A phenylalanine on a loop marks one end of the binding site on this target, a Roadblock/LAMTOR2 domain-containing protein from Pseudomonadota. Beside it run a largely hydrophobic helix face and the edge of a β-sheet.

Target sequence: MGSRLDEVLDDIRGRHDFTAVLVVSDDGLVLGHSGDLAQAGQGAAAFIPDLIAMSERVGKYADFGEMAMASLVFERPTRMVVARKVEATTTKQQIFLVVDTAKTFPGLGGEVKRLGQEIIQVVTMATGGAKNDE

Starting binder, 89 residues: LSEEEMKEVLKRQAEKAKGAAEEAFRRVAKFFGVEGVESLKIEVDAYFNPEGKLMLSVRGIDSAGNLRLEVVFEIDEERVEEFLEEQQQ

The two are predicted to dock like this:
């Protein structure tokens, strides 16, 4: 179940030379992963609830709704973490594809969106069992 | 509404969130050890993406002018008219 998603994420990580790739829910549940973030061994999963809380705080105050994407940029050395919403249609939870990379380029956000579209079916399968049990 | 009017309405709406965004960005950036986050400037931008979707970006800019954090929302265009009505009360 989770291992199938992990295999797809391993392929994505290798193809793009990302440091880490994760699929996480808005409550912090890791659905799949490949690699680890380079900081303190905590992994990107610890980061996502705070990033989502940040976006919810901003969106709720101004009534903008849910986050489509968030990013955090480090310098010296250059590193970027991008979280982008996956358009999974079979669950009420928000699901995010998270990428950590030392190799940044202007179209990275768009590439992460495309990768999110690539994994929709596998993500749907990983979350569909819980929905079907209702 | 014209596209430029929709962008302006969104920018006015986003001003309501600047304080909350500043606090949230500093908290997240501190957690990840991002340097220089104590002086982040919040900038907002509204634009139409290549697919024609209305987007709102809220950015944290450091004192050197570099983008350090960004959160992006996809805005339903019908919501813009609701924002405008609220703003005109």
């Amino acid at each position: 179940m989770g291992s199938r998603l992990d295999e797809v994420l391993d392929d994505i990580r290798g193809r793009h030379d990302f440091t880490a790739v994760l699929v996480v829910s808005d409550d912090g549940l890791v659905l799949g992963h490949s690699g680890d973030l380079a900081q303190a061994g905590q992994g990107a999963a610890a980061f996502i609830p705070d990033l989502i809380a940040m976006s919810e705080r901003v969106g709720k105050y101004a009534d903008f709704g849910e986050m489509a994407m968030a990013s955090l940029v480090f310098e010296r050395p250059t590193r970027m973490v991008v979280a982008r919403k996956v358009e999974a249609t079979t669950t009420k939870q928000q699901i995010f594809l998270v990428v950590d990379t030392a190799k940044t380029f202007p179209g990275l956000g768009g590439e992460v969106k495309r990768l999110g579209q690539e994994i929709i079916q596998v993500v749907t399968m990983a979350t569909g069992g819980a929905k079907n049990d209702e | 509404l014209s596209e430029e009017e929709m962008k302006e309405v969104l920018k006015r709406q986003a001003e309501k969130a600047k304080g909350a965004a500043e606090e949230a960005f500093r908290r997240v950036a501190k957690f990840f050890g991002v340097e220089g986050v104590e002086s982040l400037k919040i900038e907002v931008d509204a634009y139409f993406n290549p697919e024609g979707k209305l987007m709102l970006s809220v950015r944290g800019i450091d004192s050197a002018g570099n983008l350090r954090l960004e959160v992006v929302f996809e805005i339903d265009e019908e919501r813009v008219e609701e924002f405008l009505e609220e703003q005109q009360q």

The binder meets the site mainly through its two helices and third strand. None of these binders was made or assayed, so all structures and outcomes are computed. Mutations always refer to the binder and are made to the working design, the best so far.

Binder loop residue N66 hydrogen-bonds to target E75, while L67, on the third strand, grazes target V73. What do N66H and L67F do?

Result: The pair is predicted to strengthen binding and is kept. H66 forms a backbone hydrogen bond with target E75, and F67 rests against target F74. Either could help secure this end of the strand.

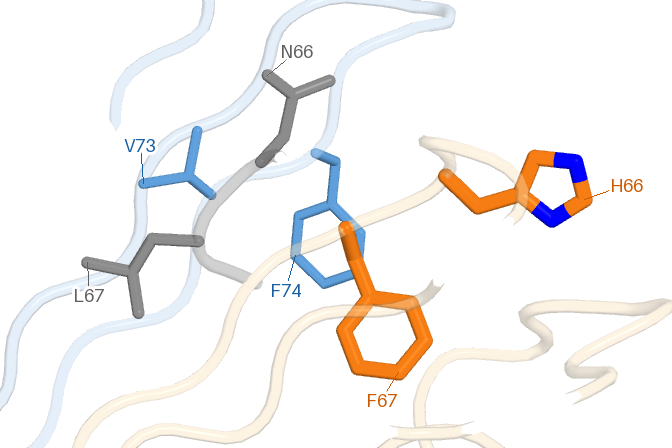
N66H and L67F near target V73 and F74, with the old binder laid onto the new pose, old side chains gray, new ones orange and target residues blue. The close-ups each come from a single predicted structure, whose polar contacts are dashed; only those that persist from model to model count as bonds in the text.

In the binder's first helix, Q13 hydrogen-bonds to the backbone of target A62 and touches target F64, while K16 brushes target Y61. How do Q13E and K16L fare?

Result: They are computed to be unfavorable and are dropped. L16 finds no steady partner, and E13 loses the hydrogen bond, probably because glutamate lacks glutamine's amide donor.

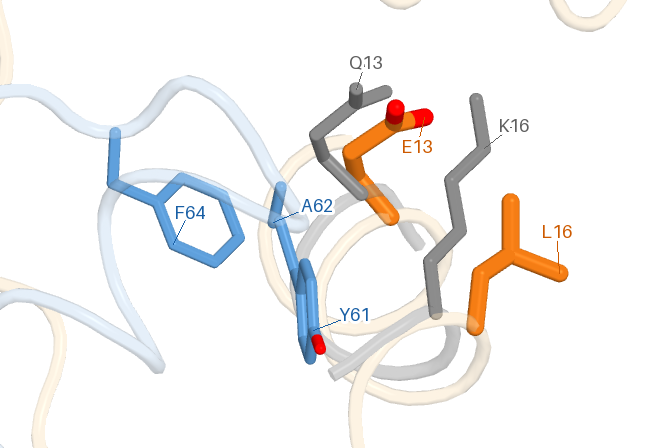
Q13E and K16L beside target Y61, A62 and F64.

Binder H66 pairs with target E75, and F83, in the second helix, lies against target D63 and F64. What follows from H66N and F83L?

Result: The pair is predicted to be tolerated, with little change, and the working design stands. N66 keeps the backbone bond and adds a hydrogen bond to target R76, while L83 hardly reaches the target. Gain and loss may cancel.

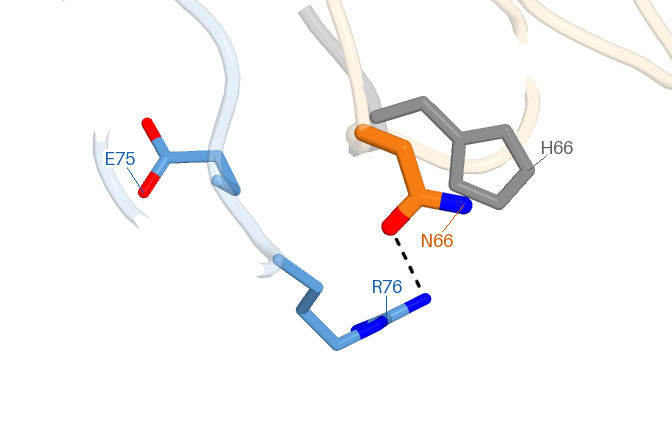
H66N with target E75 and R76.

Binder A24, in the first helix, touches target M54. What if A24L accompanies H66N, next to target E75?

Result: This is predicted to stabilize the complex and becomes the working design. L24 reaches target M54 and V58, and N66 again bonds to target R76. Leucine plausibly fills space between the helices, though it is not tested alone.

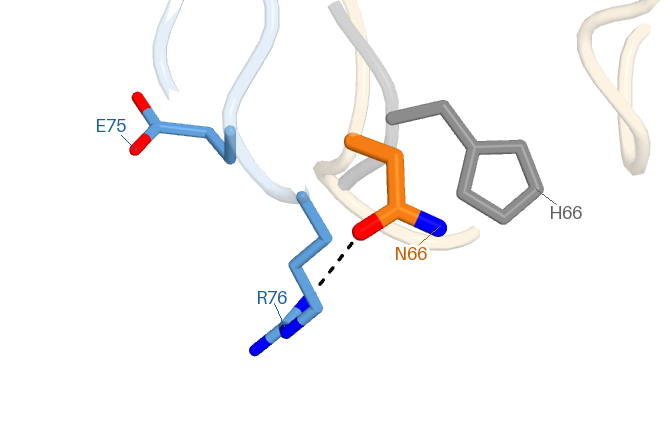
H66N beside target E75 and R76.

Binder Q13 bonds to target A62, and A21 touches target V58. What happens with Q13D and A21L?

Result: Binding is predicted to weaken, so neither stays. L21 still meets V58, but neighboring binder A17 and A20 lose it, perhaps through crowding. The short D13 gives up the hydrogen bond.

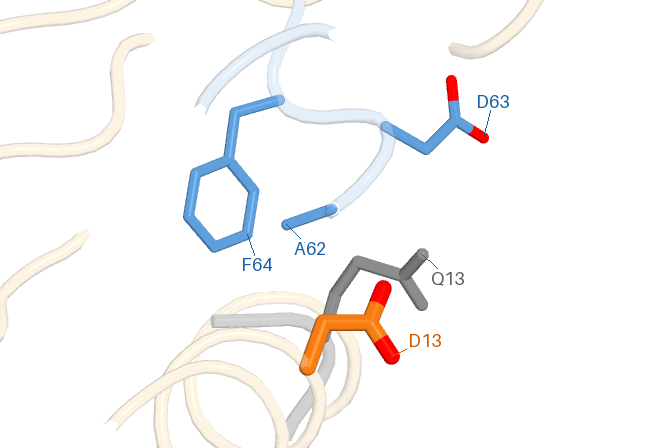
Q13D near target A62, D63 and F64.

Binder R27 lies on target M54, near the like charge of target R57, while F83 covers target D63 and F64. How do R27I and F83I compare?

Result: The design is computed to be unfavorable and is set aside. The like charges no longer meet, but I83 loses target F64, and that aromatic contact may matter more.

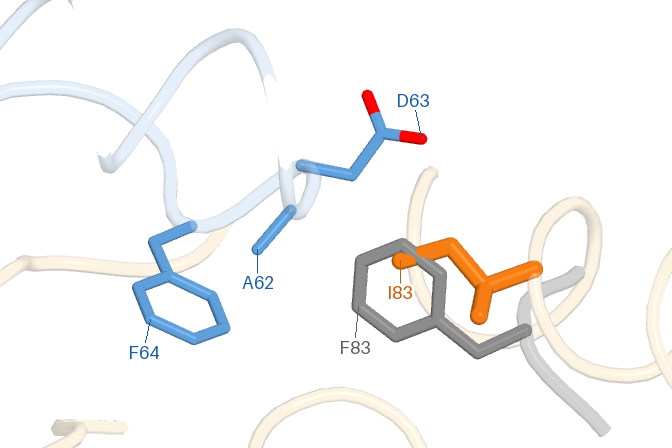
F83I with target A62, D63 and F64.

Binder K16 skims target Y61 and A62, and L24 spans target M54 and V58. What about K16H with L24V?

Result: The mutations are predicted to weaken binding and are discarded. H16 remains peripheral, and V24 keeps only M54, suggesting that valine has too little reach.

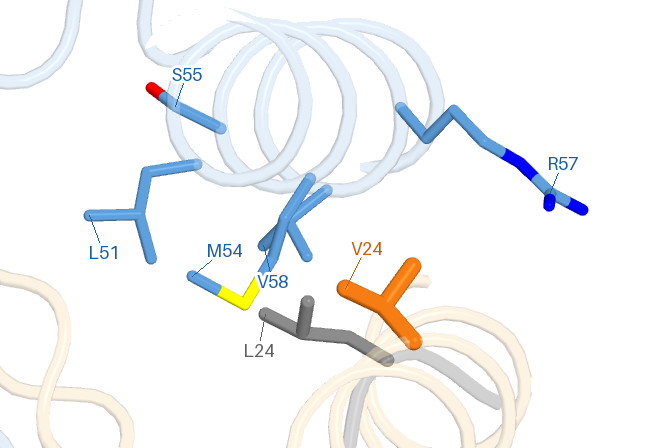
L24V among target L51, M54, S55, R57 and V58.

Binder V28, in the first helix, touches target F47 and L72, while K41, on the first strand, has no lasting target contact. What do V28A and K41S bring?

Result: They are predicted to be advantageous, and both carry forward. A28 retains F47, binder L24 gains target L51, and binder R27 gains target F47. A smaller residue may let the helix settle closer, although S41, still off the interface, could contribute.

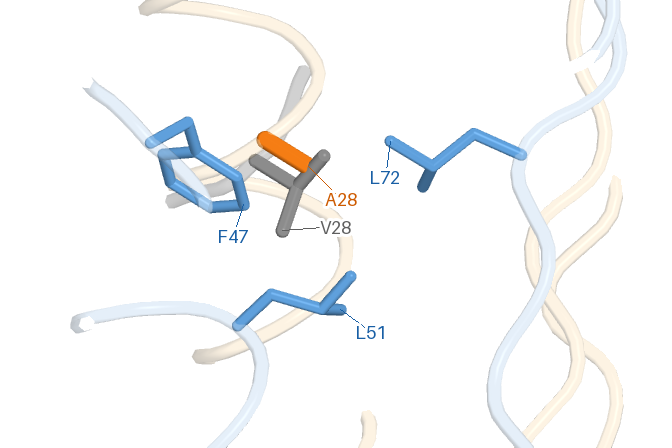
V28A with target F47, L51 and L72.

Binder L24 now touches target L51, M54 and S55, and F31 meets target A46 and F47. How do L24I and F31Y perform?

Result: They are predicted to destabilize the complex and are dropped. I24 trades L51 and S55 for target V58, and Y31 loses A46. The altered branching or added hydroxyl may fit this hydrophobic face less well.

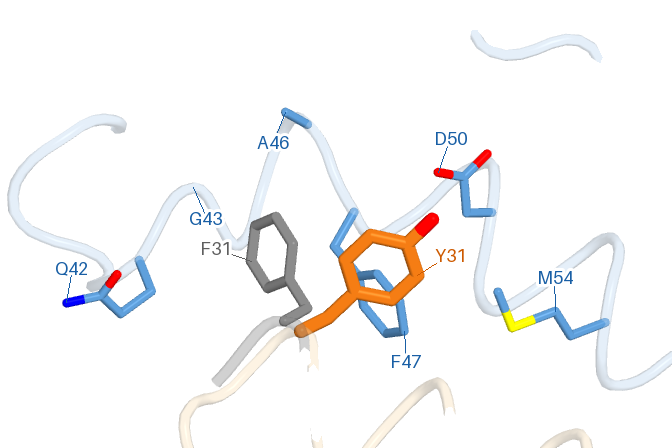
F31Y near target A46, F47 and D50.

In the binder's second helix, R79 forms a salt bridge with target D63 and hydrogen-bonds to its backbone, while Q88 has no steady partner. Do R79K and Q88K matter?

Result: They are predicted to be tolerated without gain, so the working design is unchanged. K88 stays off the interface and K79 keeps just the salt bridge, hinting that positive charge suffices.

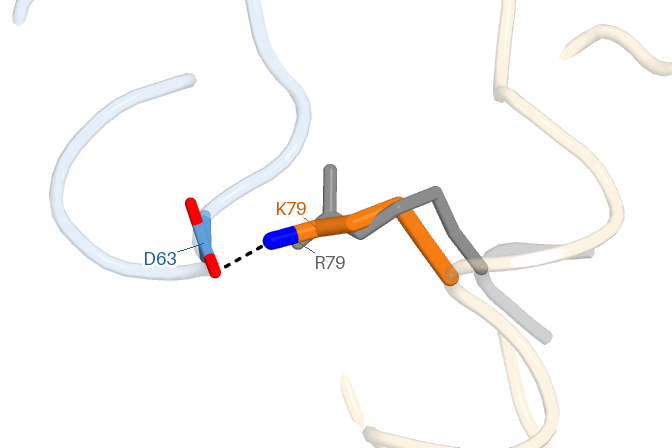
R79K opposite target D63.

Binder A14 touches target F64, and F32 nestles among target A44, F47, L72, F74 and R79. What is the effect of A14T and F32N?

Result: The pair is predicted to be severely damaging and is rejected. N32 retains only F74, and T14 loses F64. A small polar amide probably cannot replace a ring in this hydrophobic cluster, and threonine may crowd the target loop.

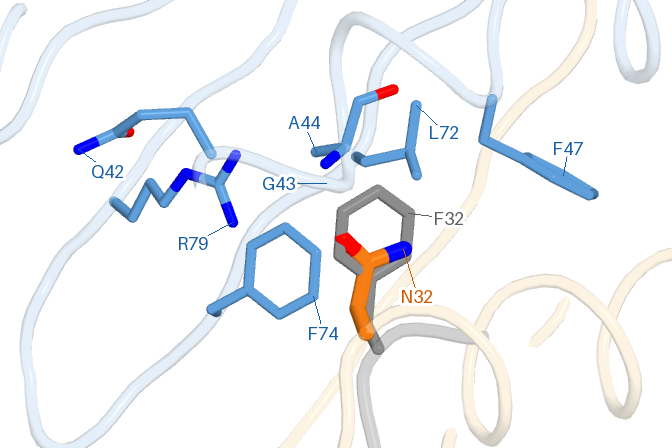
F32N amid target A44, F47, L72, F74 and R79.

Binder L24 sits against target L51, M54 and S55, and strand residue V71 against target S55 and M67. What comes of L24E and V71I?

Result: Predicted binding weakens, and neither is kept. I71 adds target M54, while E24 forms a salt bridge with target R57 but leaves L51 and S55. The charge pair may not repay the lost packing.

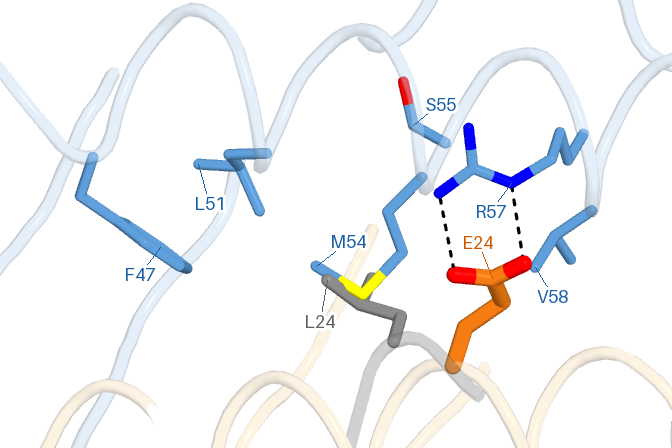
L24E with target L51, M54, S55, R57 and V58.

Binder loop residue E51 pairs with target K113, and strand residue F73 contacts target V58, G59, F64, E66 and M67. How do E51L and F73G turn out?

Result: They are computed to be unfavorable and are dropped. The salt bridge disappears, glycine scarcely reaches the target loop, and binder Q13 loses its hold there too. Either mutation could be responsible.

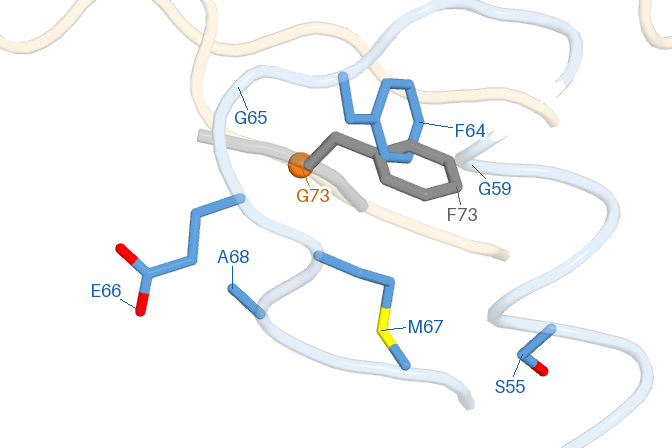
F73G beside target G59, F64, E66 and M67.

On the binder's third strand, L69 touches target L72, and V71 touches target S55 and M67. What do L69F and V71P change?

Result: The complex is predicted to be destabilized, so the working design stands. F69 adds target L51, but P71 makes only glancing contacts. Proline generally suits strands poorly and may distort this one.

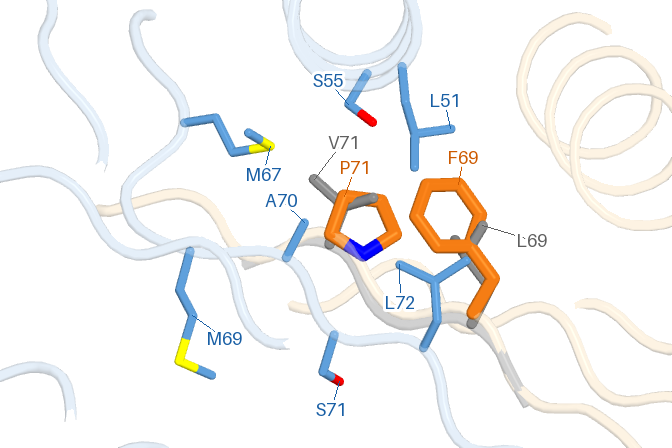
L69F and V71P near target L51, S55, M67 and L72.

Binder Q13 bonds to target A62, while R68 pairs with the backbone of target V73 and forms a salt bridge with target E75. What about Q13W and R68M?

Result: They are predicted to weaken binding greatly and are rejected. The hydrogen bonds survive and W13 adds target D63, but M68 cannot form the salt bridge. That loss or tryptophan's bulk may contribute, though the contacts do not fully explain so large an effect.

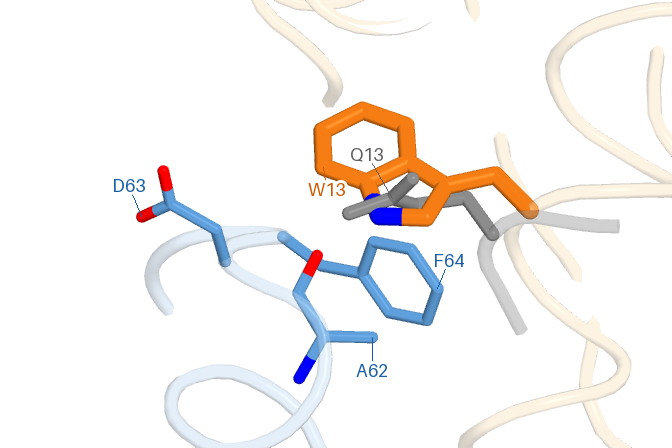
Q13W with target A62, D63 and F64.

Binder E23 leans on target M54, and L56, on the second strand, on target F64. Where do E23D and L56E lead?

Result: The design is computed to be highly unfavorable and is discarded. The shorter D23 nearly loses M54. E56 still touches F64, which probably buries a charge in nonpolar surroundings.

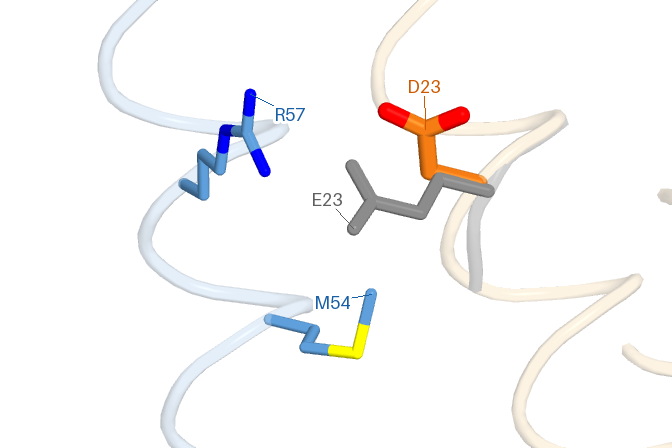
E23D near target M54 and R57.

Binder L24 contacts target L51, M54 and S55, while V72 pairs with the backbone of target A68 and M69 and rests against M69. How do L24I and V72A fare?

Result: They are predicted to be damaging and are not kept. I24 holds only M54, and A72 preserves the backbone bonds without the side-chain contact. Thinner packing is the likely cost.

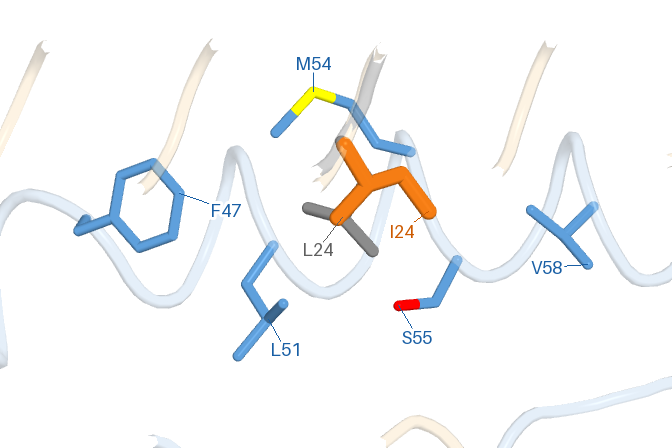
L24I among target L51, M54, S55 and V58.

Binder A28 touches target F47, and binder R79 bonds to target D63. What happens with A28L and R79M?

Result: The pair is predicted to destabilize the complex and is dropped. L28 loses F47, perhaps being too large, and M79 exchanges the salt bridge and hydrogen bond for contact with target F64.

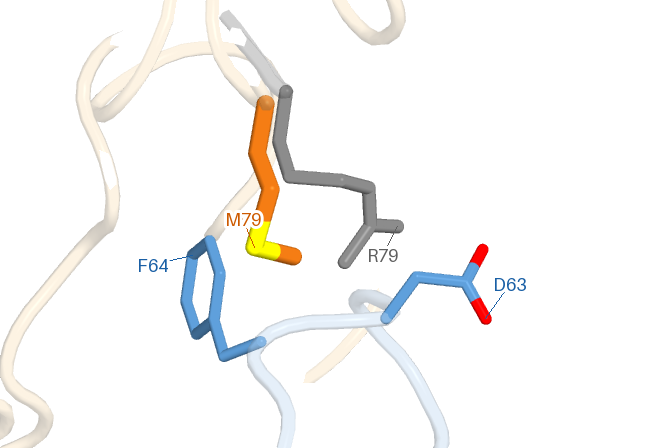
R79M beside target D63 and F64.

Binder F73 and F83 both touch target F64, with F73 also reaching target V58 and G59. What do F73A and F83V do?

Result: They are predicted to destabilize the complex sharply and are rejected. V83 keeps F64, but A73 loses it, and binder Q13 no longer bonds to target A62. Removing both rings probably loosens the enclosure around this loop.

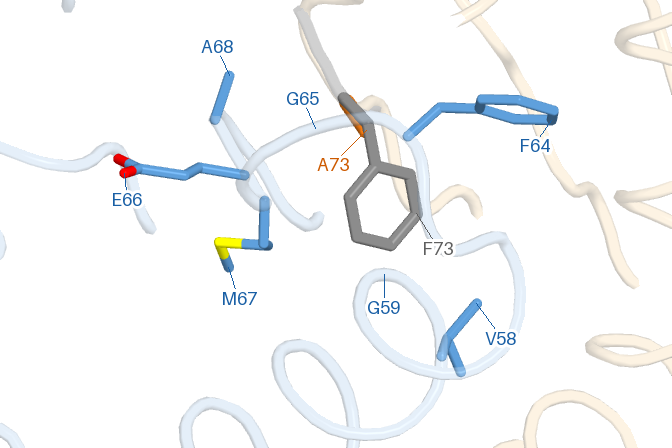
F73A with target V58, G59, F64, E66 and M67.

The best design overall is the eighth, which carries A24L, V28A, K41S and L67F, with position 66 back to asparagine. It is computed to be far more favorable than the start, and its interface is predicted with confidence.

Final sequence: LSEEEMKEVLKRQAEKAKGAAEELFRRAAKFFGVEGVESLSIEVDAYFNPEGKLMLSVRGIDSAGNFRLEVVFEIDEERVEEFLEEQQQ

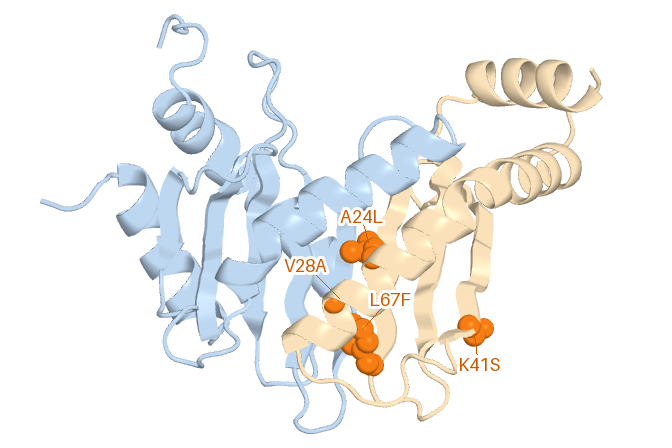
The whole final complex, with the target pale blue, the binder pale orange and side chains that differ from the start as orange spheres.

Because the mutations come in pairs, preferences at single positions are inferences. The predictions favor a binder that surrounds target F64 with aromatic F73 and F83, nonpolar L56 and small A14, supported by an amide at 13 for target A62 and a positive charge at 79 for target D63. Against the target helix, they favor leucine at binder position 24, alanine at 21 and 28, and phenylalanine at 31 and 32. Along the sheet edge, they favor a backbone-paired binder strand with phenylalanine at 67, arginine at 68 and valine at 71 and 72. They disfavor shrinking the aromatic anchors, placing charge at 24 or 56, using β-branched residues at 24, and putting proline in the pairing strand.